# A minibinder against a Pedobacter LytTR-type protein

The starting design is a 69-residue, three-helix minibinder that lays its second helix and the following loop across an HTH LytTR-type domain-containing protein from Pedobacter.

Target sequence: MRNPKFFHPVINLQDMKPIEGLDIPGPRFKRRFLVTFREKLIPVCEAEIGAFCIDDKALYLHTMGHRQYVIAYTLDQLETLLDPELFFRANRQSIIAYHAIKELEYYDERKLKVILKCEGPAEVIVSKARAQVLIAWLENQYN

Starting binder: QELEGFSENDRLILEYARELAEFLRSHPDKDSESYRQARRYLRGLQFRYRISERARRIIRGMVEAIERQ

Binder helix 1 rests on a hydrophobic stretch of the target, from Met16 to Ile24. On helix 2, Arg40 and Arg43 face an acidic target patch, Asp83 and Glu85, while Phe47 lies against the target helix carrying Trp137. The loop residues Arg48 and Tyr49 both engage target Glu79. All structures and binding effects here come from computation, not measurement.

## 1. L20P and R43N

Binder Leu20 touches target Ile19, while Arg43 pairs with target Glu85 and hydrogen-bonds to Asn140 and Tyr142. Together, the changes make for a far worse predicted binder than the start, our initial reference. No reliable pose emerges. Proline may disrupt helix 1, and asparagine cannot keep the salt bridge.

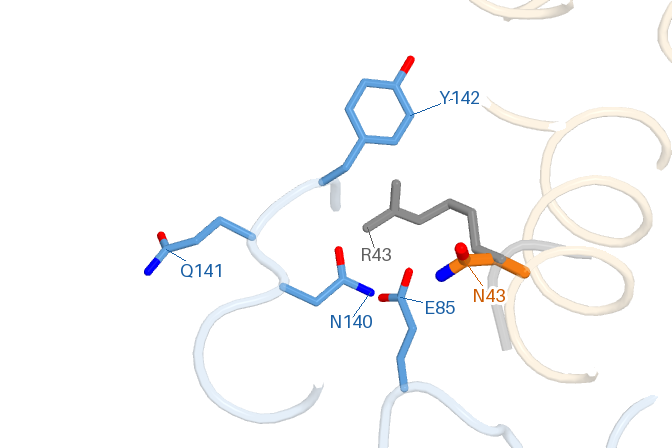
R43N overlaid on the earlier pose near target Glu85, Asn140 and Tyr142, with the old side chain gray, the new orange and the target blue. Each close-up shows one of several predicted models, with close polar atoms joined by dashes; the text counts only contacts that most of the models share.

## 2. E19S and Y49L

Binder Glu19 leans on target Ile24, and Tyr49 lies among target Arg89, Asn91, Arg92 and Arg130. With both changes, affinity will probably stay put, so the reference stands. Both replacements keep those neighbours, suggesting that the lost hydrogen bond to the target's Arg92 backbone is dispensable here.

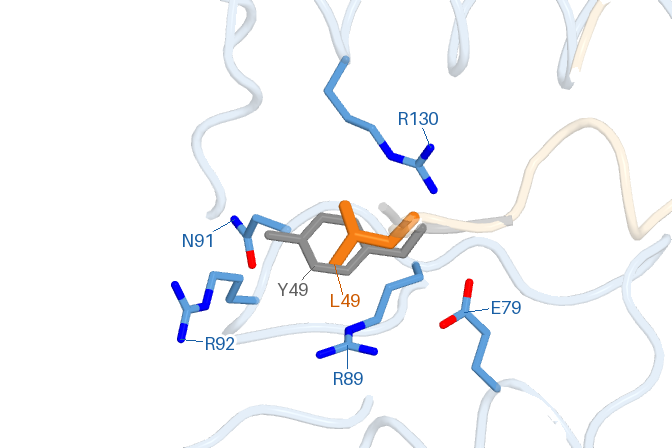
Y49L among target Glu79, Arg89, Asn91, Arg92 and Arg130.

## 3. E19Q and Q37Y

Binder Glu19 contacts target Ile24, and Gln37 only grazes target Pro27, Arg28 and Phe29. Predicted binding after these changes is stronger, and this design becomes the reference.

In a shifted pose, Tyr37 settles against all four target residues, Gln19 reaches target Met16 and the Lys17 backbone, and binder Glu33 pairs with target Arg28. The broad ring plausibly fills out this loop better than glutamine, though neither change is tested alone.

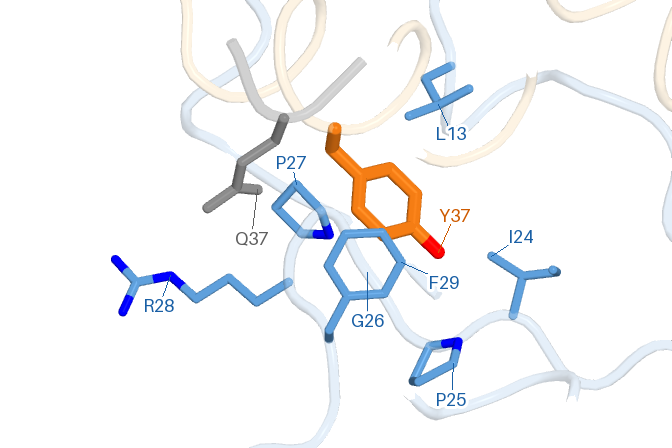
Q37Y beside the target loop from Ile24 to Phe29.

## 4. E33Q and F47S

Binder Glu33 pairs with target Arg28, and Phe47 covers target Val133, Ala136 and Trp137. The binder with both changes is predicted to underperform the reference badly. It cannot be placed reliably, perhaps because a charge pair and a hydrophobic anchor disappear together.

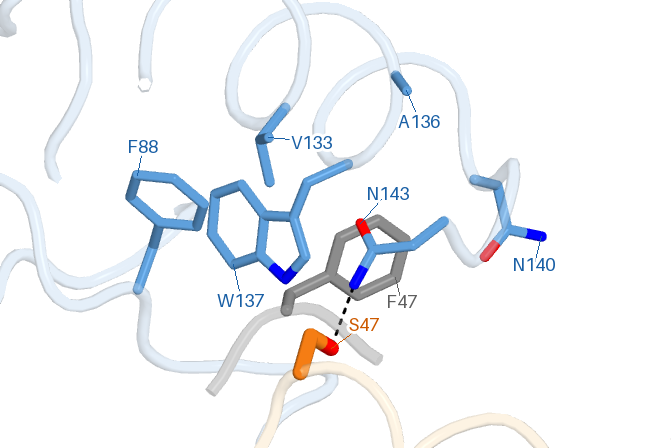
F47S beside target Val133, Ala136 and Trp137.

## 5. S26T and R50Y

Binder Ser26 has no stable contact, and Arg50 sits near the like-charged target Arg92. For this variant, computed affinity holds steady, and the reference stays. Thr26 brushes target Pro18, and Tyr50 skims target Asp76, Arg89 and Arg92. Any relief from repulsion may be offset by helix 1 contacts lost as the pose shifts.

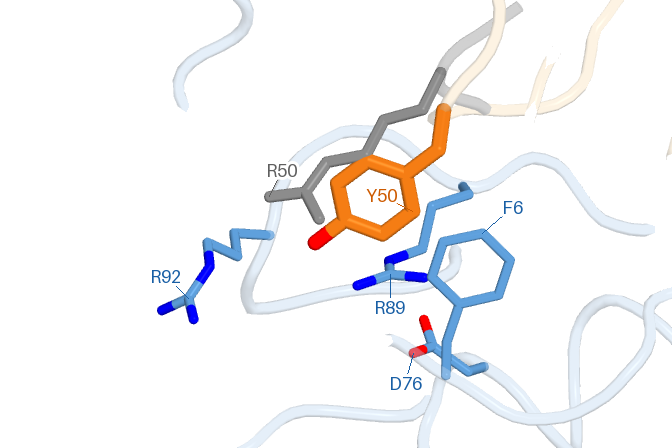
R50Y near target Asp76, Arg89 and Arg92.

## 6. F23Y and R56Y

Binder Phe23 now rests on target Leu13, and Arg56 on target Val133, near Arg130. The modelled affinity conferred by these changes trails the reference by far. The binder moves, leaving Tyr23 without a stable partner and Tyr56 just reaching target Ala136. Lost packing at either site could be responsible.

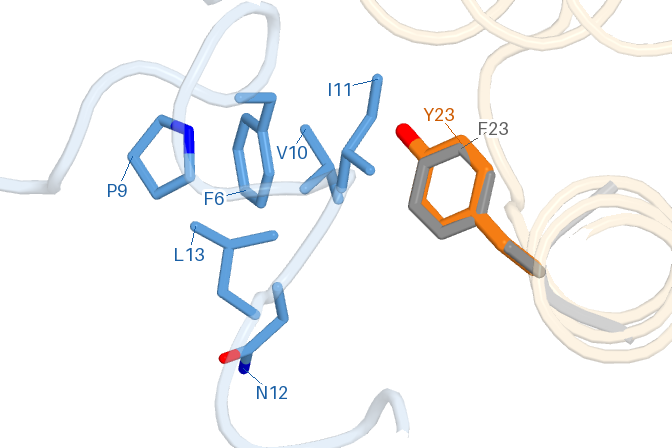
F23Y near target Phe6 and Pro9 through Leu13.

## 7. E67A

Binder Glu67, on helix 3, only brushes target Tyr142. E67A makes for an essentially unchanged binder in the prediction and is not kept. Alanine makes no lasting contact, and although the pose shifts, this position seems peripheral.

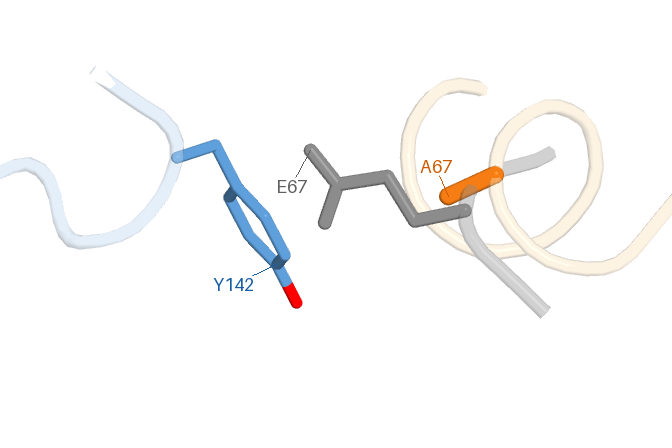
E67A near target Tyr142.

## 8. Y16R and R43E

Binder Tyr16 lies on target Met16, Ile19, Leu22 and Ile24, while Arg43 pairs with target Glu85. With these changes, affinity is expected to fall sharply. No dependable pose results. Likely liabilities are a charge on a hydrophobic patch and one acid facing another.

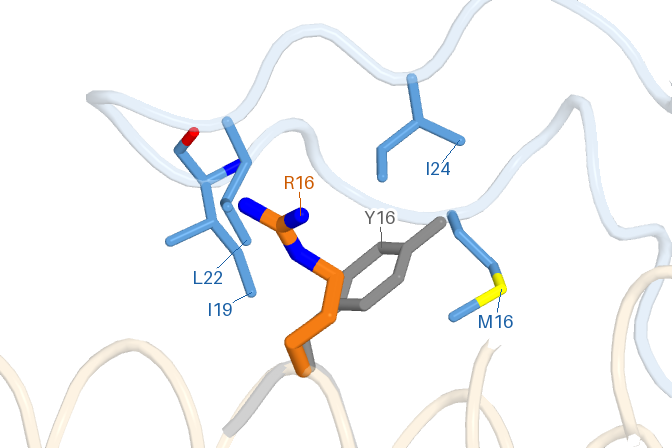
Y16R overlaid on the earlier pose beside target Met16, Ile19, Leu22 and Ile24.

## 9. E22D

Binder Glu22 has no regular partner on the target. Predicted binding after E22D is about the same, and the reference remains. Aspartate is equally unengaged and keeps the charge, which probably explains the indifference.

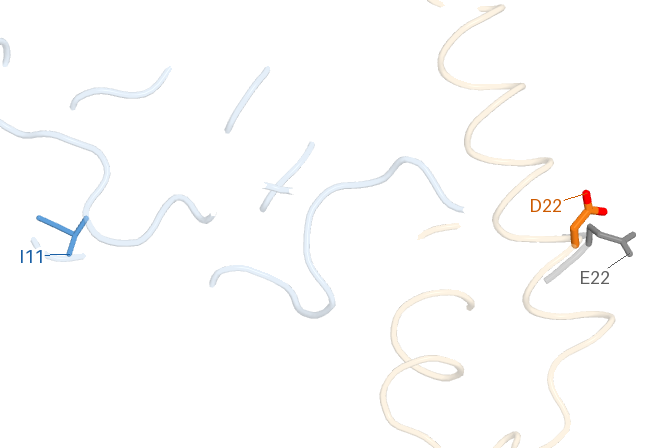
E22D with target Ile11.

## 10. Y16Q

Binder Tyr16 spans target Met16, Ile19, Leu22 and Ile24. The binder with Y16Q is predicted to outbind the reference and replaces it.

Gln16 keeps the contact with target Ile24 and hydrogen-bonds to the backbone of target Asp23. The pose shifts, and three hydrogen bonds elsewhere disappear. A slimmer side chain that engages the backbone may seat helix 1 better, although the contacts alone do not fully explain the gain.

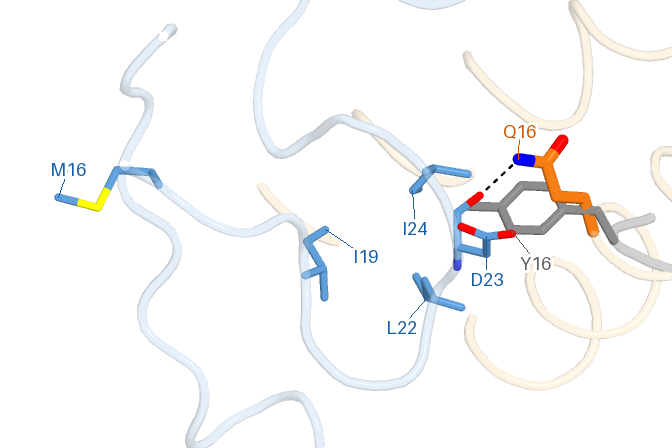
Y16Q beside target Met16, Ile19, Leu22, Asp23 and Ile24.

## 11. Y37L and R48E

Binder Tyr37 now contacts target Ile19, Ile24 and Gly26 through Phe29, hydrogen-bonding to the Gly26 backbone. Binder Arg48 pairs with target Glu79. For this variant, predicted affinity declines steeply. Leu37 hardly reaches target Pro27, and Glu48 confronts target Glu79, so poorer packing and repulsion may both contribute.

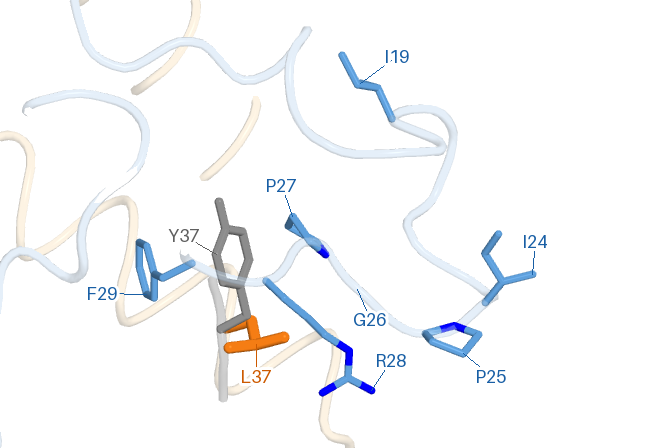
Y37L beside target Ile19 and Ile24 through Phe29.

## 12. E4A and S34Q

Neither Glu4 nor Ser34 of the binder consistently touches the target. The computed affinity with these changes roughly equals that of the reference, which stays. Ala4 remains free, while Gln34 reaches target Ile19, a contact that apparently adds little.

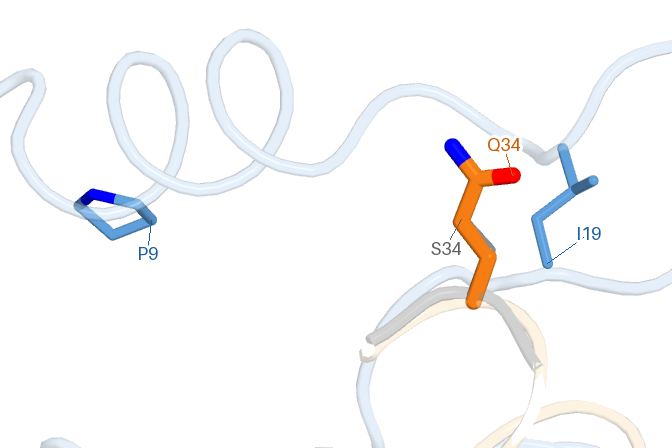
S34Q near target Pro9 and Ile19.

## 13. S34Q and L42F

Binder Leu42, like Ser34, lacks a stable target contact. The pair makes for a binder of similar predicted strength and is not carried forward. Gln34 again finds target Ile19 and Phe42 finds no partner, suggesting that both positions have some latitude.

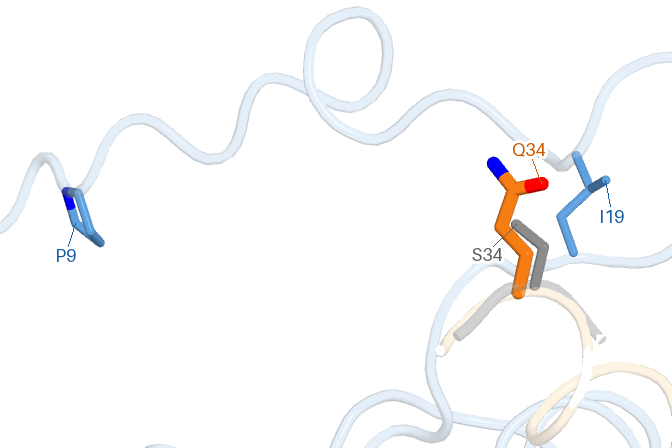
S34Q with target Pro9 and Ile19.

## 14. Y37M and R40N

Binder Tyr37 covers the target loop around Pro27, while Arg40 lies against target Phe29 and Glu85 and pairs with Asp83. With both replaced, affinity will probably drop greatly. Met37 retains only target Pro27 and Asn40 only target Glu85. The binder shifts, plausibly for want of both the ring and the salt bridge.

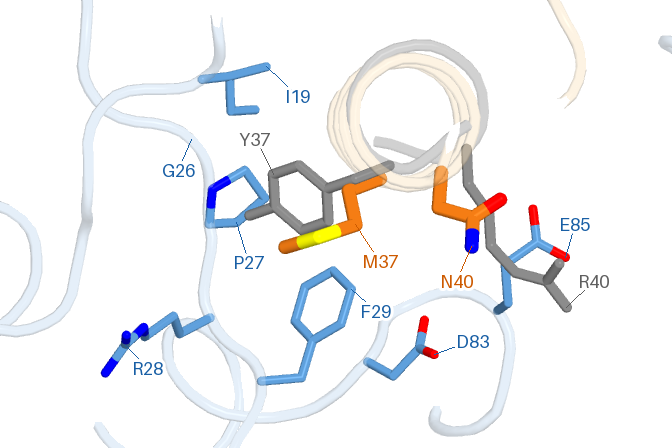
Y37M and R40N near target Pro27, Phe29, Asp83 and Glu85.

## 15. Q16V and Y37I

Binder Gln16 and Tyr37 hydrogen-bond to the target backbone at Asp23 and Gly26, respectively. Modelled binding after these changes is much weaker. Val16 keeps target Ile24, and Ile37 touches only target Phe29. Neither side chain can form those bonds, and hydrophobicity alone seems insufficient for this loop.

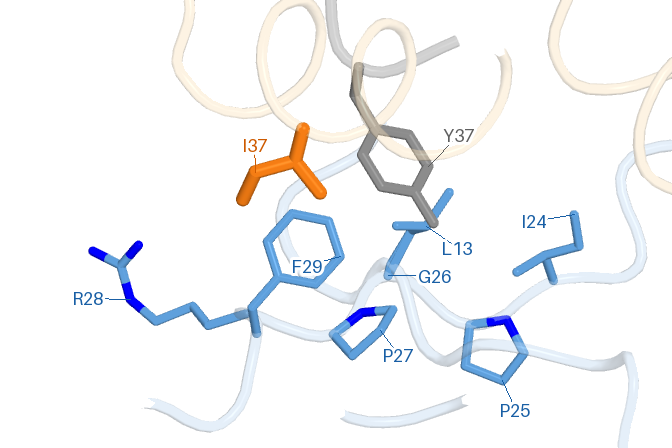
Y37I beside target Ile24 through Phe29.

## 16. R40A and G44A

Binder Arg40 forms a salt bridge with target Asp83, and Gly44 grazes target Pro84. The binder with both alanines is predicted to fall far short of the reference. Ala40 keeps only target Phe29, while Ala44 presses on target Pro84. The lost charge pair is a likely cause, though crowding by the new methyl group is also possible.

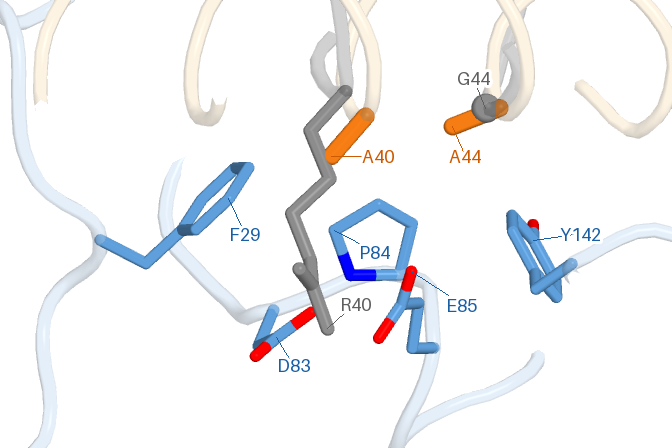
R40A and G44A near target Phe29, Asp83, Pro84 and Glu85.

## 17. H27D and Y41W

Binder His27 makes no persistent contact, and Tyr41 nestles against target Ile24, Pro25 and Phe29. For this variant, computed affinity declines sharply. Asp27 stays unengaged, while Trp41 trades target Pro25 for Thr80 and helix 1 changes partners. The larger ring may force a poorer fit, but an indirect effect of Asp27 cannot be excluded.

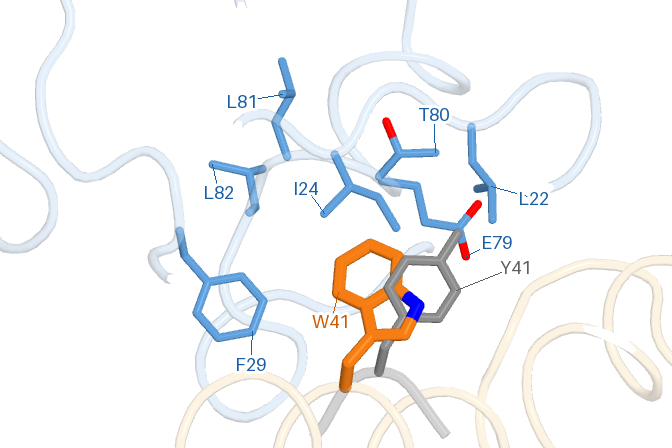
Y41W among target Ile24, Phe29 and Thr80.

## 18. E33D and F47V

Binder Glu33 pairs with target Arg28, and Phe47 rests on target Val133, Ala136, Trp137 and Asn140. The predicted affinity conferred by these changes lies far below that of the reference. No convincing pose is found. Both replacements keep their general character but are smaller, so reach or bulk probably matters at one site or both.

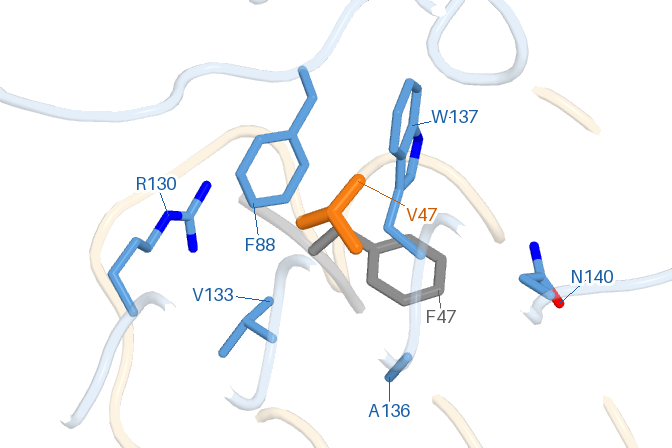
F47V overlaid on the earlier pose beside target Val133, Ala136, Trp137 and Asn140.

## What this target wants

The best overall is design 10, which carries Y16Q, E19Q and Q37Y. It has a confidently modelled interface and is predicted to bind far better than the start.

Final binder: QELEGFSENDRLILEQARQLAEFLRSHPDKDSESYRYARRYLRGLQFRYRISERARRIIRGMVEAIERQ

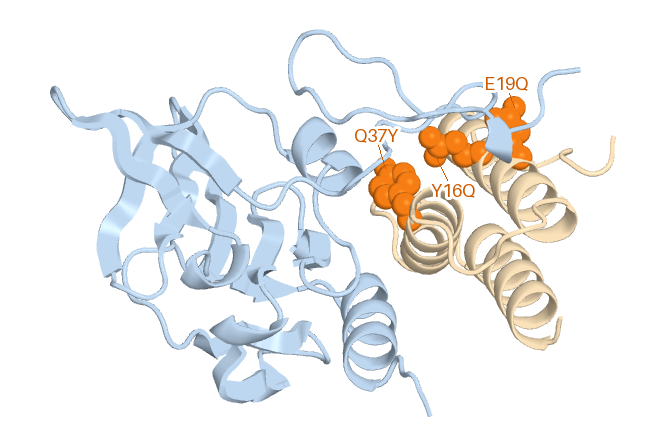
The final complex, with the target pale blue, the binder pale orange and the side chains changed by Y16Q, E19Q and Q37Y as orange spheres.

Along the target loop from Asp23 to Phe29, the predictions favor binder side chains that combine packing with hydrogen bonds to the backbone: glutamine at 16 and tyrosine at 37, supported by the packing of Leu20 and Tyr41. They also favor a large hydrophobic group, binder Phe47, against the target's Trp137 helix, while binder position 49 appears to accept tyrosine or leucine.

Complementary charges complete the modelled interface. Binder Arg40, Arg43 and Arg48 meet target Asp83, Glu85 and Glu79, respectively, and binder Glu33 meets target Arg28.

The predictions disfavor binders that neutralize or reverse those arginines, put an aliphatic side chain at 37, shrink Phe47, enlarge Tyr41, place proline in helix 1 or combine F23Y with R56Y. These cautions all come from paired changes, so each residue's share remains an inference.